User: The target is the mRNA-degrading endonuclease RelE of the RelBE toxin-antitoxin system, from Bacillota.

Target sequence: MSYKIVLEKPAVKFLQKQPQAQRERLLRAIQGLPDNGDIKPMSGHSNLFRLRVGSYRVIYTIEGILLIVRVLTIGNRGDVYK

Starting antibody Fv: VH: QVQLTESGPGLVAPSQSLSITCTVSGFSLTDFEVHWVRQPPGKGLEWLVVIKDSGSTNYNSALKSRLSISKDNSKSQVFLKMNSLQTDDTAMYYCARQNPMNYWGQGTTLTVSS VL: DIELTQSPATLSVTPGDSVSLSCRASQSVDRELHWYQQKSHESPRLLIKYVYVPMSGIPSRFSGSGSGTDFTLSINSVETEDFGMYFCQQSLNWPPTFGGGTKLEIK

This is the structural model for those sequences.
């Protein structure tokens, strides 16, 4: 079984604003989820995780029964916690 | 394709030192930490040490006086040294990537026997 | 160090049975509890991380549950390839620690 990755609108908009090299770097890292990457569960949230990619932070959820990784937002360090 | 491969001496006499190398491919040691874990025959897993992507380390406190870890990022190699070996150091020695450990080497057997 | 206690030490089952393996932590590990499978003469393999997250390629018959100090690995309809050792591991505190394991064997 393999996970399906879904990007929410805020994540898509953020990626569109990035230089091509950084967009490709972020997409490669996201495609490795949930198995790979510098990740941590977010305290106080039962299903929320953070992937670190250099100065970027990717916030996502995992629906383990459906095998869905849902990327909610992407931003720079500090910006995604609002 | 992520791969880790351990290589070591196999058989060592008591009181001598162990040197084991973990060679990695498919990822960079500047991006991921590597752990050493051992397993005595028929027994459970014992964590030994980590070397982080930054080069900083944490050691199993019970073994810290006998262990050292280092790496060469350009050669994709991690080195484990253990001094003052005794027969109860006999085990399979694994290197593994990350915590929780998502990739493991095949392991290398160390037998400490006179 | 956080101690993990696994029970039972051995489960003897027939293929097709459903089983539950227990892991109990000496203090809360929050959601930082992980499960490994180790078949005879093989390296450990990460099955489920952070209690509930199956690794890619893991059969859907494996699932995890629990929080805090009490955790369960469930195998629905055991297959012959599932026999072997199962270990839990916590990543909340240094050092990482492993449970003593549960052996799943054919009855």
């Amino acid at each position: 079984m393999s996970y399906k990755i879904v990007l929410e609108k805020p994540a898509v908009k953020f990626l569109q604003k990035q230089p091509q090299a950084q967009r490709e770097r972020l997409l490669r890292a996201i495609q490795g989820l949930p198995d790979n990457g510098d990740i941590k569960p977010m305290s106080g949230h039962s299903n929320l995780f953070r992937l670190r990619v250099g100065s970027y932070r990717v916030i996502y959820t995992i629906e383990g029964i459906l095998l869905i990784v849902r990327v909610l937002t992407i931003g720079n360090r500090g910006d995604v916690y609002k | 394709q992520v791969q880790l491969t351990e290589s070591g001496p196999g058989l060592v006499a008591p009181s001598q030192s162990l040197s084991i190398t973990c060679t990695v491919s498919g990822f960079s040691l500047t991006d991921f930490e590597v752990h050493w874990v051992r397993q005595p025959p028929g027994k459970g897993l014992e964590w030994l040490v980590v070397i982080k992507d930054s080069g900083s380390t944490n050691y199993n406190s019970a073994l810290k006086s006998r262990l050292s870890i280092s790496k060469d990022n350009s050669k994709s190699q991690v080195f484990l040294k253990m001094n003052s070996l005794q027969t109860d150091d006999t085990a399979m020695y694994y290197c593994a990537r990350q915590n929780p450990m998502n990739y493991w080497g095949q392991g290398t057997t160390l037998t400490v026997s006179s | 160090d956080i101690e993990l206690t696994q029970s039972p030490a051995t489960l003897s089952v027939t293929p097709g049975d459903s089983v539950s393996l227990s892991c109990r932590a000496s203090q809360s590990v929050d959601r930082e509890l992980h499960w490994y499978q180790q078949k005879s003469h093989e390296s450990p393999r990460l099955l489920i991380k952070y209690v509930y997250v199956p690794m890619s390629g893991i059969p859907s018959r494996f699932s995890g549950s629990g929080s805090g100090t009490d955790f369960t690995l469930s195998i629905n309809s055991v297959e012959t390839e599932d026999f072997g050792m199962y270990f839990c591991q916590q990543s909340l505190n240094w050092p990482p620690t492993f449970g003593g394991g549960t052996k799943l064997e054919i009855k």

Advisor: All structures and effects on binding described here are computed predictions, not laboratory measurements.

User: Numbering sequentially along each chain, what does VL Ser56 to Arg do?

Advisor: Predicted affinity falls. This CDR-L2 serine hydrogen-bonds to target Asp35 through both its backbone and its side chain. Losing the hydroxyl may matter, but the candidate has no reliable modelled pose to show where arginine goes. The starting design remains the parent sequence.

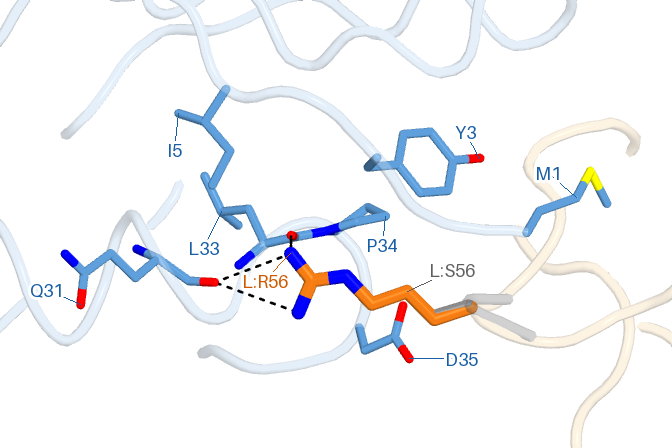
VL Ser56 to Arg near target Tyr3 and Asp35, with the old side chain gray, the new one orange and target residues blue. Dashes in these pictures mark polar contacts in a single prediction; the discussion ignores those that don't recur across predictions.

User: What about VH Gln98 to Gly with VL Tyr50 to Leu?

Advisor: The pair is predicted to be deleterious and is dropped. In the parent sequence, Gln98 in CDR-H3 hydrogen-bonds to the backbone of target Gly37, while Tyr50 in CDR-L2 rests against target Pro41 and Phe49. The new arrangement is uncertain, and neither substitution can be blamed alone.

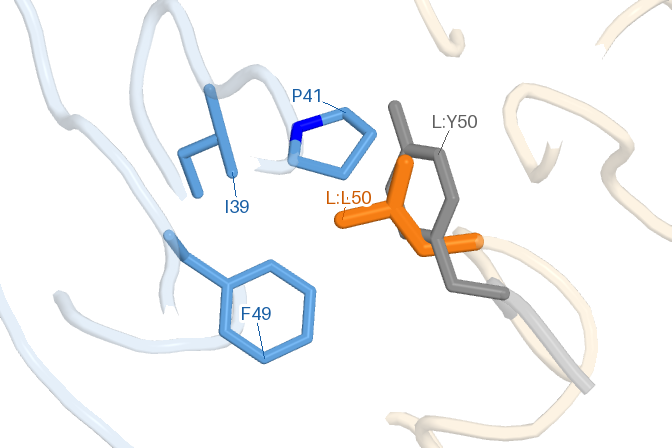
VL Tyr50 to Leu beside target Ile39, Pro41 and Phe49.

User: And VH Gln98 to Tyr with VL Arg31 to Leu?

Advisor: Predicted affinity falls sharply, so the parent sequence stands. Arg31 in CDR-L1 hydrogen-bonds to the backbone of target His45 and Ser46, which a leucine side chain cannot do. The bond from VH Gln98 to target Gly37 is also at risk, though no dependable pose confirms either explanation.

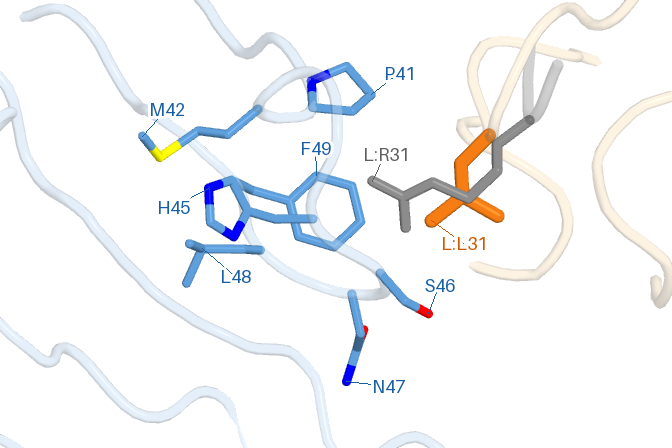
VL Arg31 to Leu by target His45 and Ser46.

User: How does VH Asn102 to Gln with VL Val53 to Ile fare?

Advisor: It is expected to reduce affinity and is not kept. Asn102 in CDR-H3 hydrogen-bonds to the backbone of target Asp35, and Val53 in CDR-L2 sits against target Pro34 and Ile62. Both substitutions preserve the chemistry but add a carbon, hinting at a tight fit somewhere, although the new contacts are unresolved.

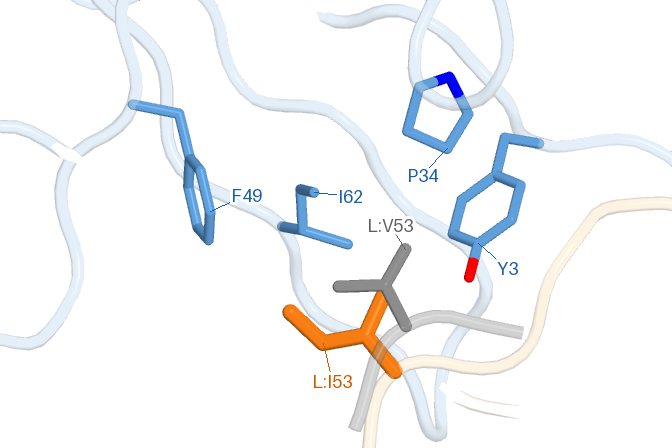
VL Val53 to Ile near target Pro34 and Ile62.

User: What happens with VH Arg97 to Asp and VL Val53 to Lys?

Advisor: This candidate is predicted to be strongly deleterious and is discarded. It reverses the charge of a CDR-H3 residue that hydrogen-bonds to target Asn36, and puts a charge where valine meets nonpolar target residues. Either could be costly, but the complex is too uncertain to tell.

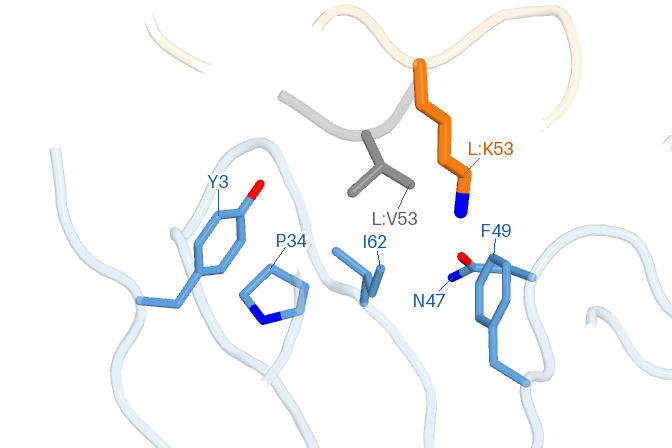
VL Val53 to Lys among target Pro34, Phe49 and Ile62.

User: What about VL Tyr50 to Phe with VL Met55 to Leu?

Advisor: Predicted affinity rises greatly, and this becomes the parent sequence. VL Phe50 keeps its contacts with target Pro41 and Phe49 and adds Ile39. Leu55, also in CDR-L2, lies against target Asp35 as methionine does, and VL framework Lys49 now packs there too. A ring without a hydroxyl may suit the nonpolar patch better, but the two substitutions' contributions cannot be separated.

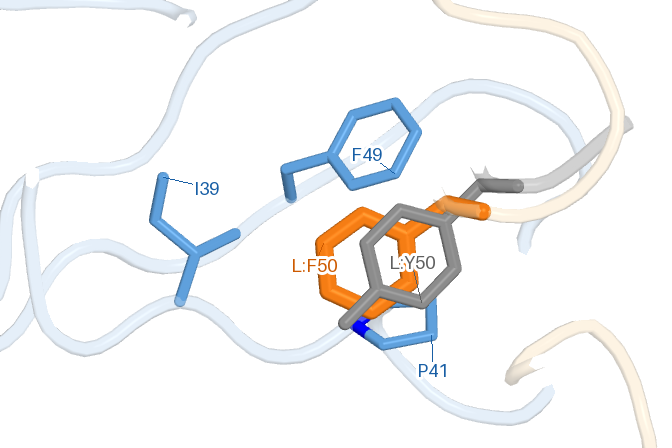
VL Tyr50 to Phe beside target Ile39, Pro41 and Phe49.

User: From there, what does VL Glu32 to Leu do?

Advisor: It is expected to reduce affinity markedly, so glutamate stays. This CDR-L1 residue forms a salt bridge with target Lys40 and touches Pro41. Leucine preserves only the proline contact, suggesting that the charge pairing is what matters.

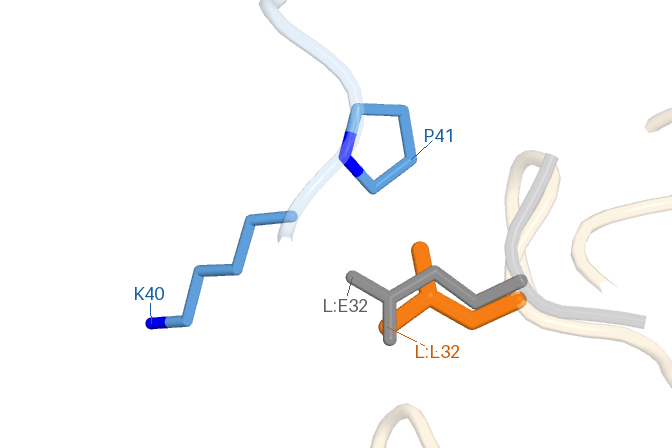
VL Glu32 to Leu next to target Lys40 and Pro41.

User: And VL Tyr52 to Trp?

Advisor: This is predicted to be beneficial and joins the parent sequence. The CDR-L2 tyrosine hydrogen-bonds to the backbone of target Ser46 and leans on Phe49. Tryptophan gives up that bond but spreads across target Asn47, Phe49 and Ile62, and the broader packing probably outweighs the loss.

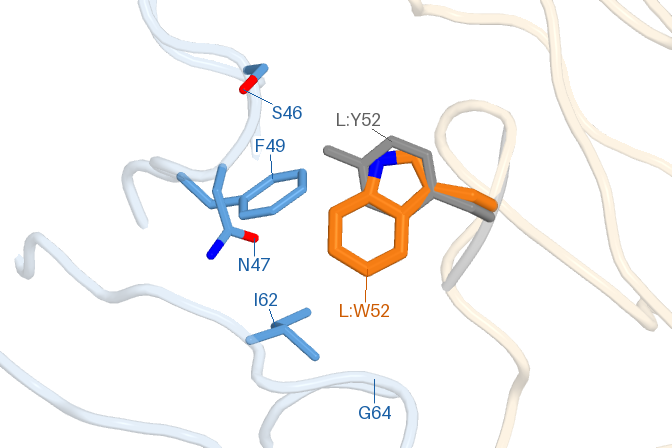
VL Tyr52 to Trp near target Ser46, Asn47, Phe49 and Ile62.

User: How about VL Glu32 to Gly?

Advisor: Predicted affinity falls steeply, and the substitution is rejected. Glycine makes no lasting target contact, losing both the salt bridge to Lys40 and the packing against Lys40 and Pro41. Together with the leucine result, this points to a need for the carboxylate.

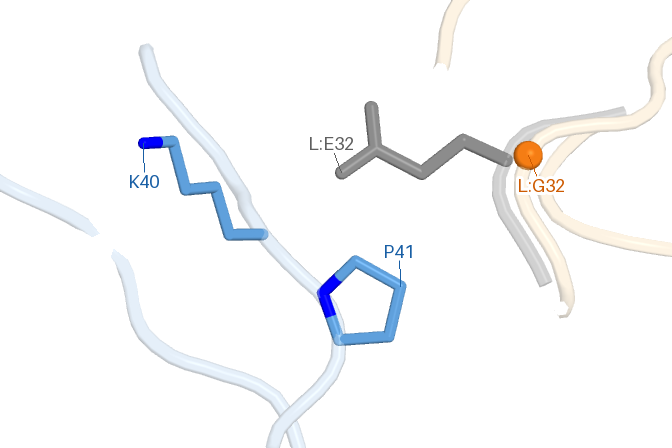
VL Glu32 to Gly next to target Lys40 and Pro41.

User: What if VH Gln98 to Gly is combined with VL Ser56 to Arg?

Advisor: The combination is predicted to be roughly neutral, leaving the parent sequence unchanged. Glycine loses the bond to target Gly37, and VH Asn102 loses its bond to the target Asp35 backbone. VL Arg56 retains its backbone bond to target Asp35, lies along Tyr3 and Asp35, and hydrogen-bonds to the backbone of Leu33. These gains may offset the losses, including that of the serine hydroxyl.

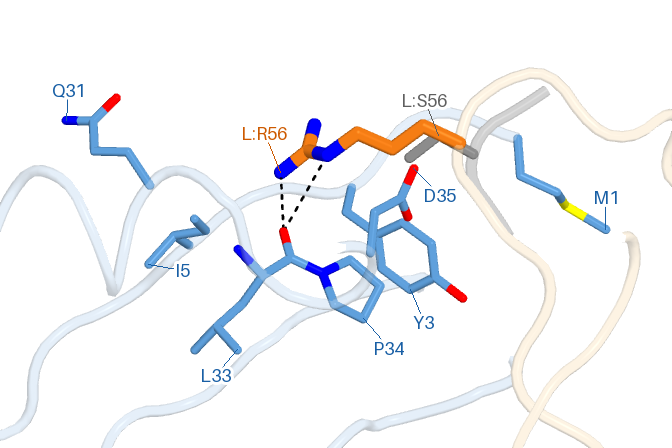
VL Ser56 to Arg by target Tyr3, Leu33 and Asp35.

User: And VH Asp53 to Trp with VL Ser56 to Arg?

Advisor: Predicted affinity is about the same, and neither is adopted. Position 53 in CDR-H2 has no consistent target contact with either side chain. VL Arg56 makes the contacts just described and also bonds to the backbone of target Gln31, without evident net benefit.

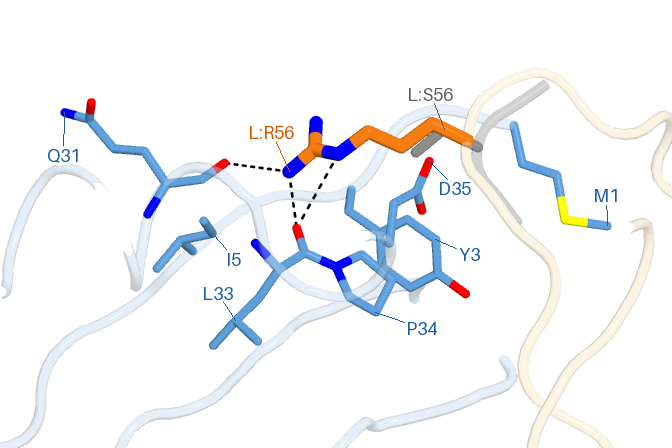
VL Ser56 to Arg near target Gln31, Leu33 and Asp35.

User: What about VH Phe32 to Asn with VL Ser56 to Arg?

Advisor: This is expected to leave affinity essentially level, so the parent sequence holds. Phe32 in CDR-H1 only grazes target Gly37, and asparagine makes no stable contact. VL Arg56 again meets target Tyr3, Leu33 and Asp35, while VL Ser60 gains contact with target Met1. Arginine thus seems tolerated in these pairings, though the contacts do not explain why it fares worse alone in the starting design.

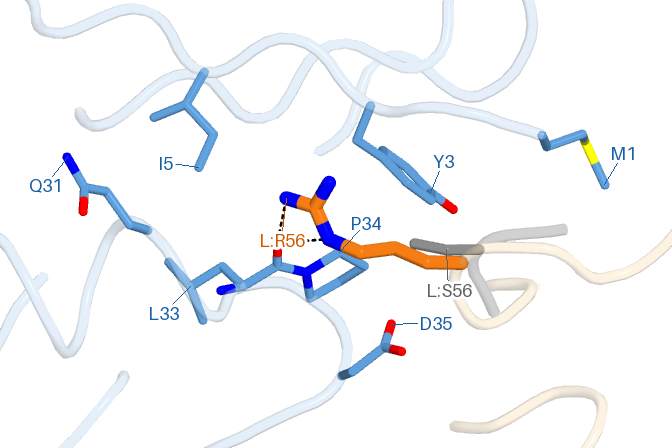
VL Ser56 to Arg among target Met1, Tyr3, Leu33 and Asp35.

User: How does VH Tyr103 to Ala with VL Val53 to Leu do?

Advisor: It is predicted to be highly deleterious and is set aside. Alanine removes only a glancing CDR-H3 contact with target Asn36. VL Val53 touches target Pro34, Phe49 and Ile62, whereas leucine keeps only Ile62. VL Trp52 also loses target Ile62, and the backbone bonds from VL Pro54 to target Tyr3 and VL Gly57 to target Met1 disappear. A new salt bridge between VH Asp53 and target Arg52 apparently cannot compensate.

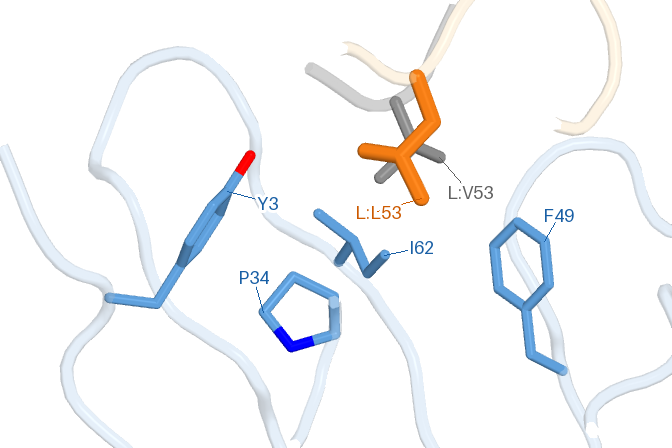
VL Val53 to Leu near target Tyr3, Pro34, Phe49 and Ile62.

User: What does VL Ser56 to Leu do?

Advisor: Predicted affinity falls substantially, so serine is retained. Leucine keeps the backbone bond to target Asp35 but loses the side-chain bond, settling against target Met1, Ser2 and Tyr3. VL Val53 leaves target Pro34, and VL Pro54 and Gly57 lose their backbone bonds. Leucine appears to disturb the neighbouring segment in a way that arginine, in the same parent sequence, does not.

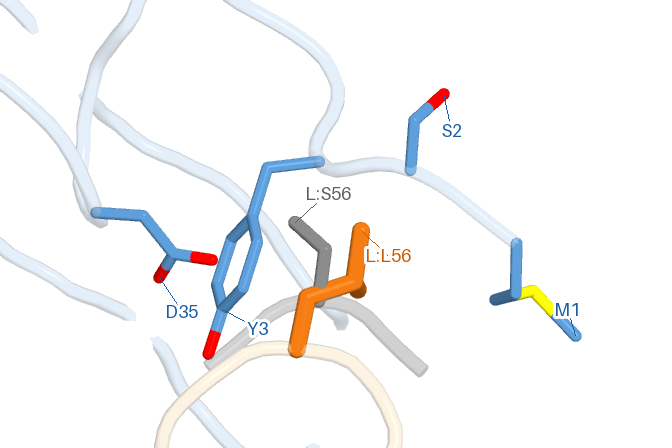
VL Ser56 to Leu beside target Met1, Ser2, Tyr3 and Asp35.

User: And VL Val53 to Leu by itself?

Advisor: It is expected to reduce affinity severely and is not carried forward. Leucine again loses target Pro34 and Phe49, and the VL Pro54 and Gly57 backbone bonds vanish. VL Trp52 loses target Asn47, although the VL Ser91 backbone gains a bond to target Lys40. This substitution therefore suffices for a large predicted loss without VH Tyr103 to Ala, probably because the longer side chain displaces the loop.

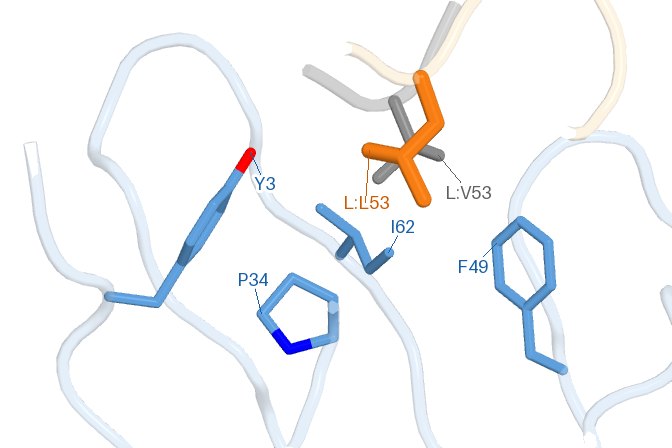
VL Val53 to Leu among target Pro34, Phe49 and Ile62.

User: Which candidate is best overall?

Advisor: The one carrying VL Tyr50 to Phe, Tyr52 to Trp and Met55 to Leu. Its predicted affinity is far above that of the starting design, and its interface is modelled with confidence.

Final sequence: VH: QVQLTESGPGLVAPSQSLSITCTVSGFSLTDFEVHWVRQPPGKGLEWLVVIKDSGSTNYNSALKSRLSISKDNSKSQVFLKMNSLQTDDTAMYYCARQNPMNYWGQGTTLTVSS VL: DIELTQSPATLSVTPGDSVSLSCRASQSVDRELHWYQQKSHESPRLLIKFVWVPLSGIPSRFSGSGSGTDFTLSINSVETEDFGMYFCQQSLNWPPTFGGGTKLEIK

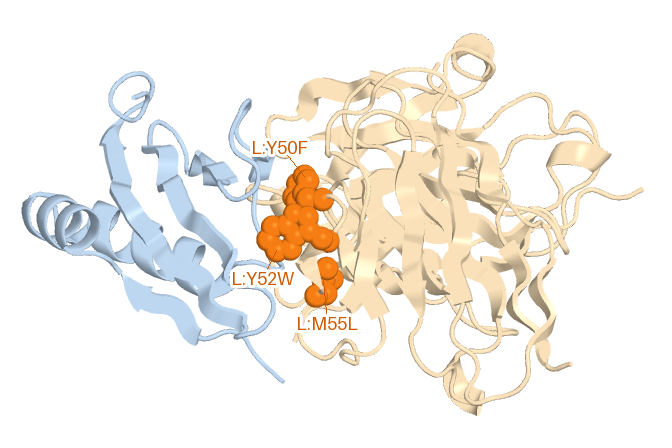
The final complex, with the target pale blue, the binder pale orange and the substituted VL Phe50, Trp52 and Leu55 side chains as orange spheres.

User: What does this target want from a binder?

Advisor: The predictions favor a nonpolar CDR-L2 surface over target Pro34, Ile39, Pro41, Phe49 and Ile62. That means phenylalanine at VL 50, assessed only alongside leucine at VL 55, a broad tryptophan ring at VL 52 and a compact valine at VL 53.

Polar contacts surround this patch. An acidic VL Glu32 pairs with target Lys40, and VL Arg31 bonds to the backbone of target Met42, His45 and Ser46. VL Lys49 and Ser56, with VH Arg97, Gln98 and Asn102, hydrogen-bond to the target loop from Pro34 to Gly37, although the individual importance of most of these is unsettled.

The predictions argue against removing the charge at VL 32, enlarging VL 53 or placing leucine at VL 56. They favor side chains that let the VL Pro54 and Gly57 backbone stay bonded to target Tyr3 and Met1.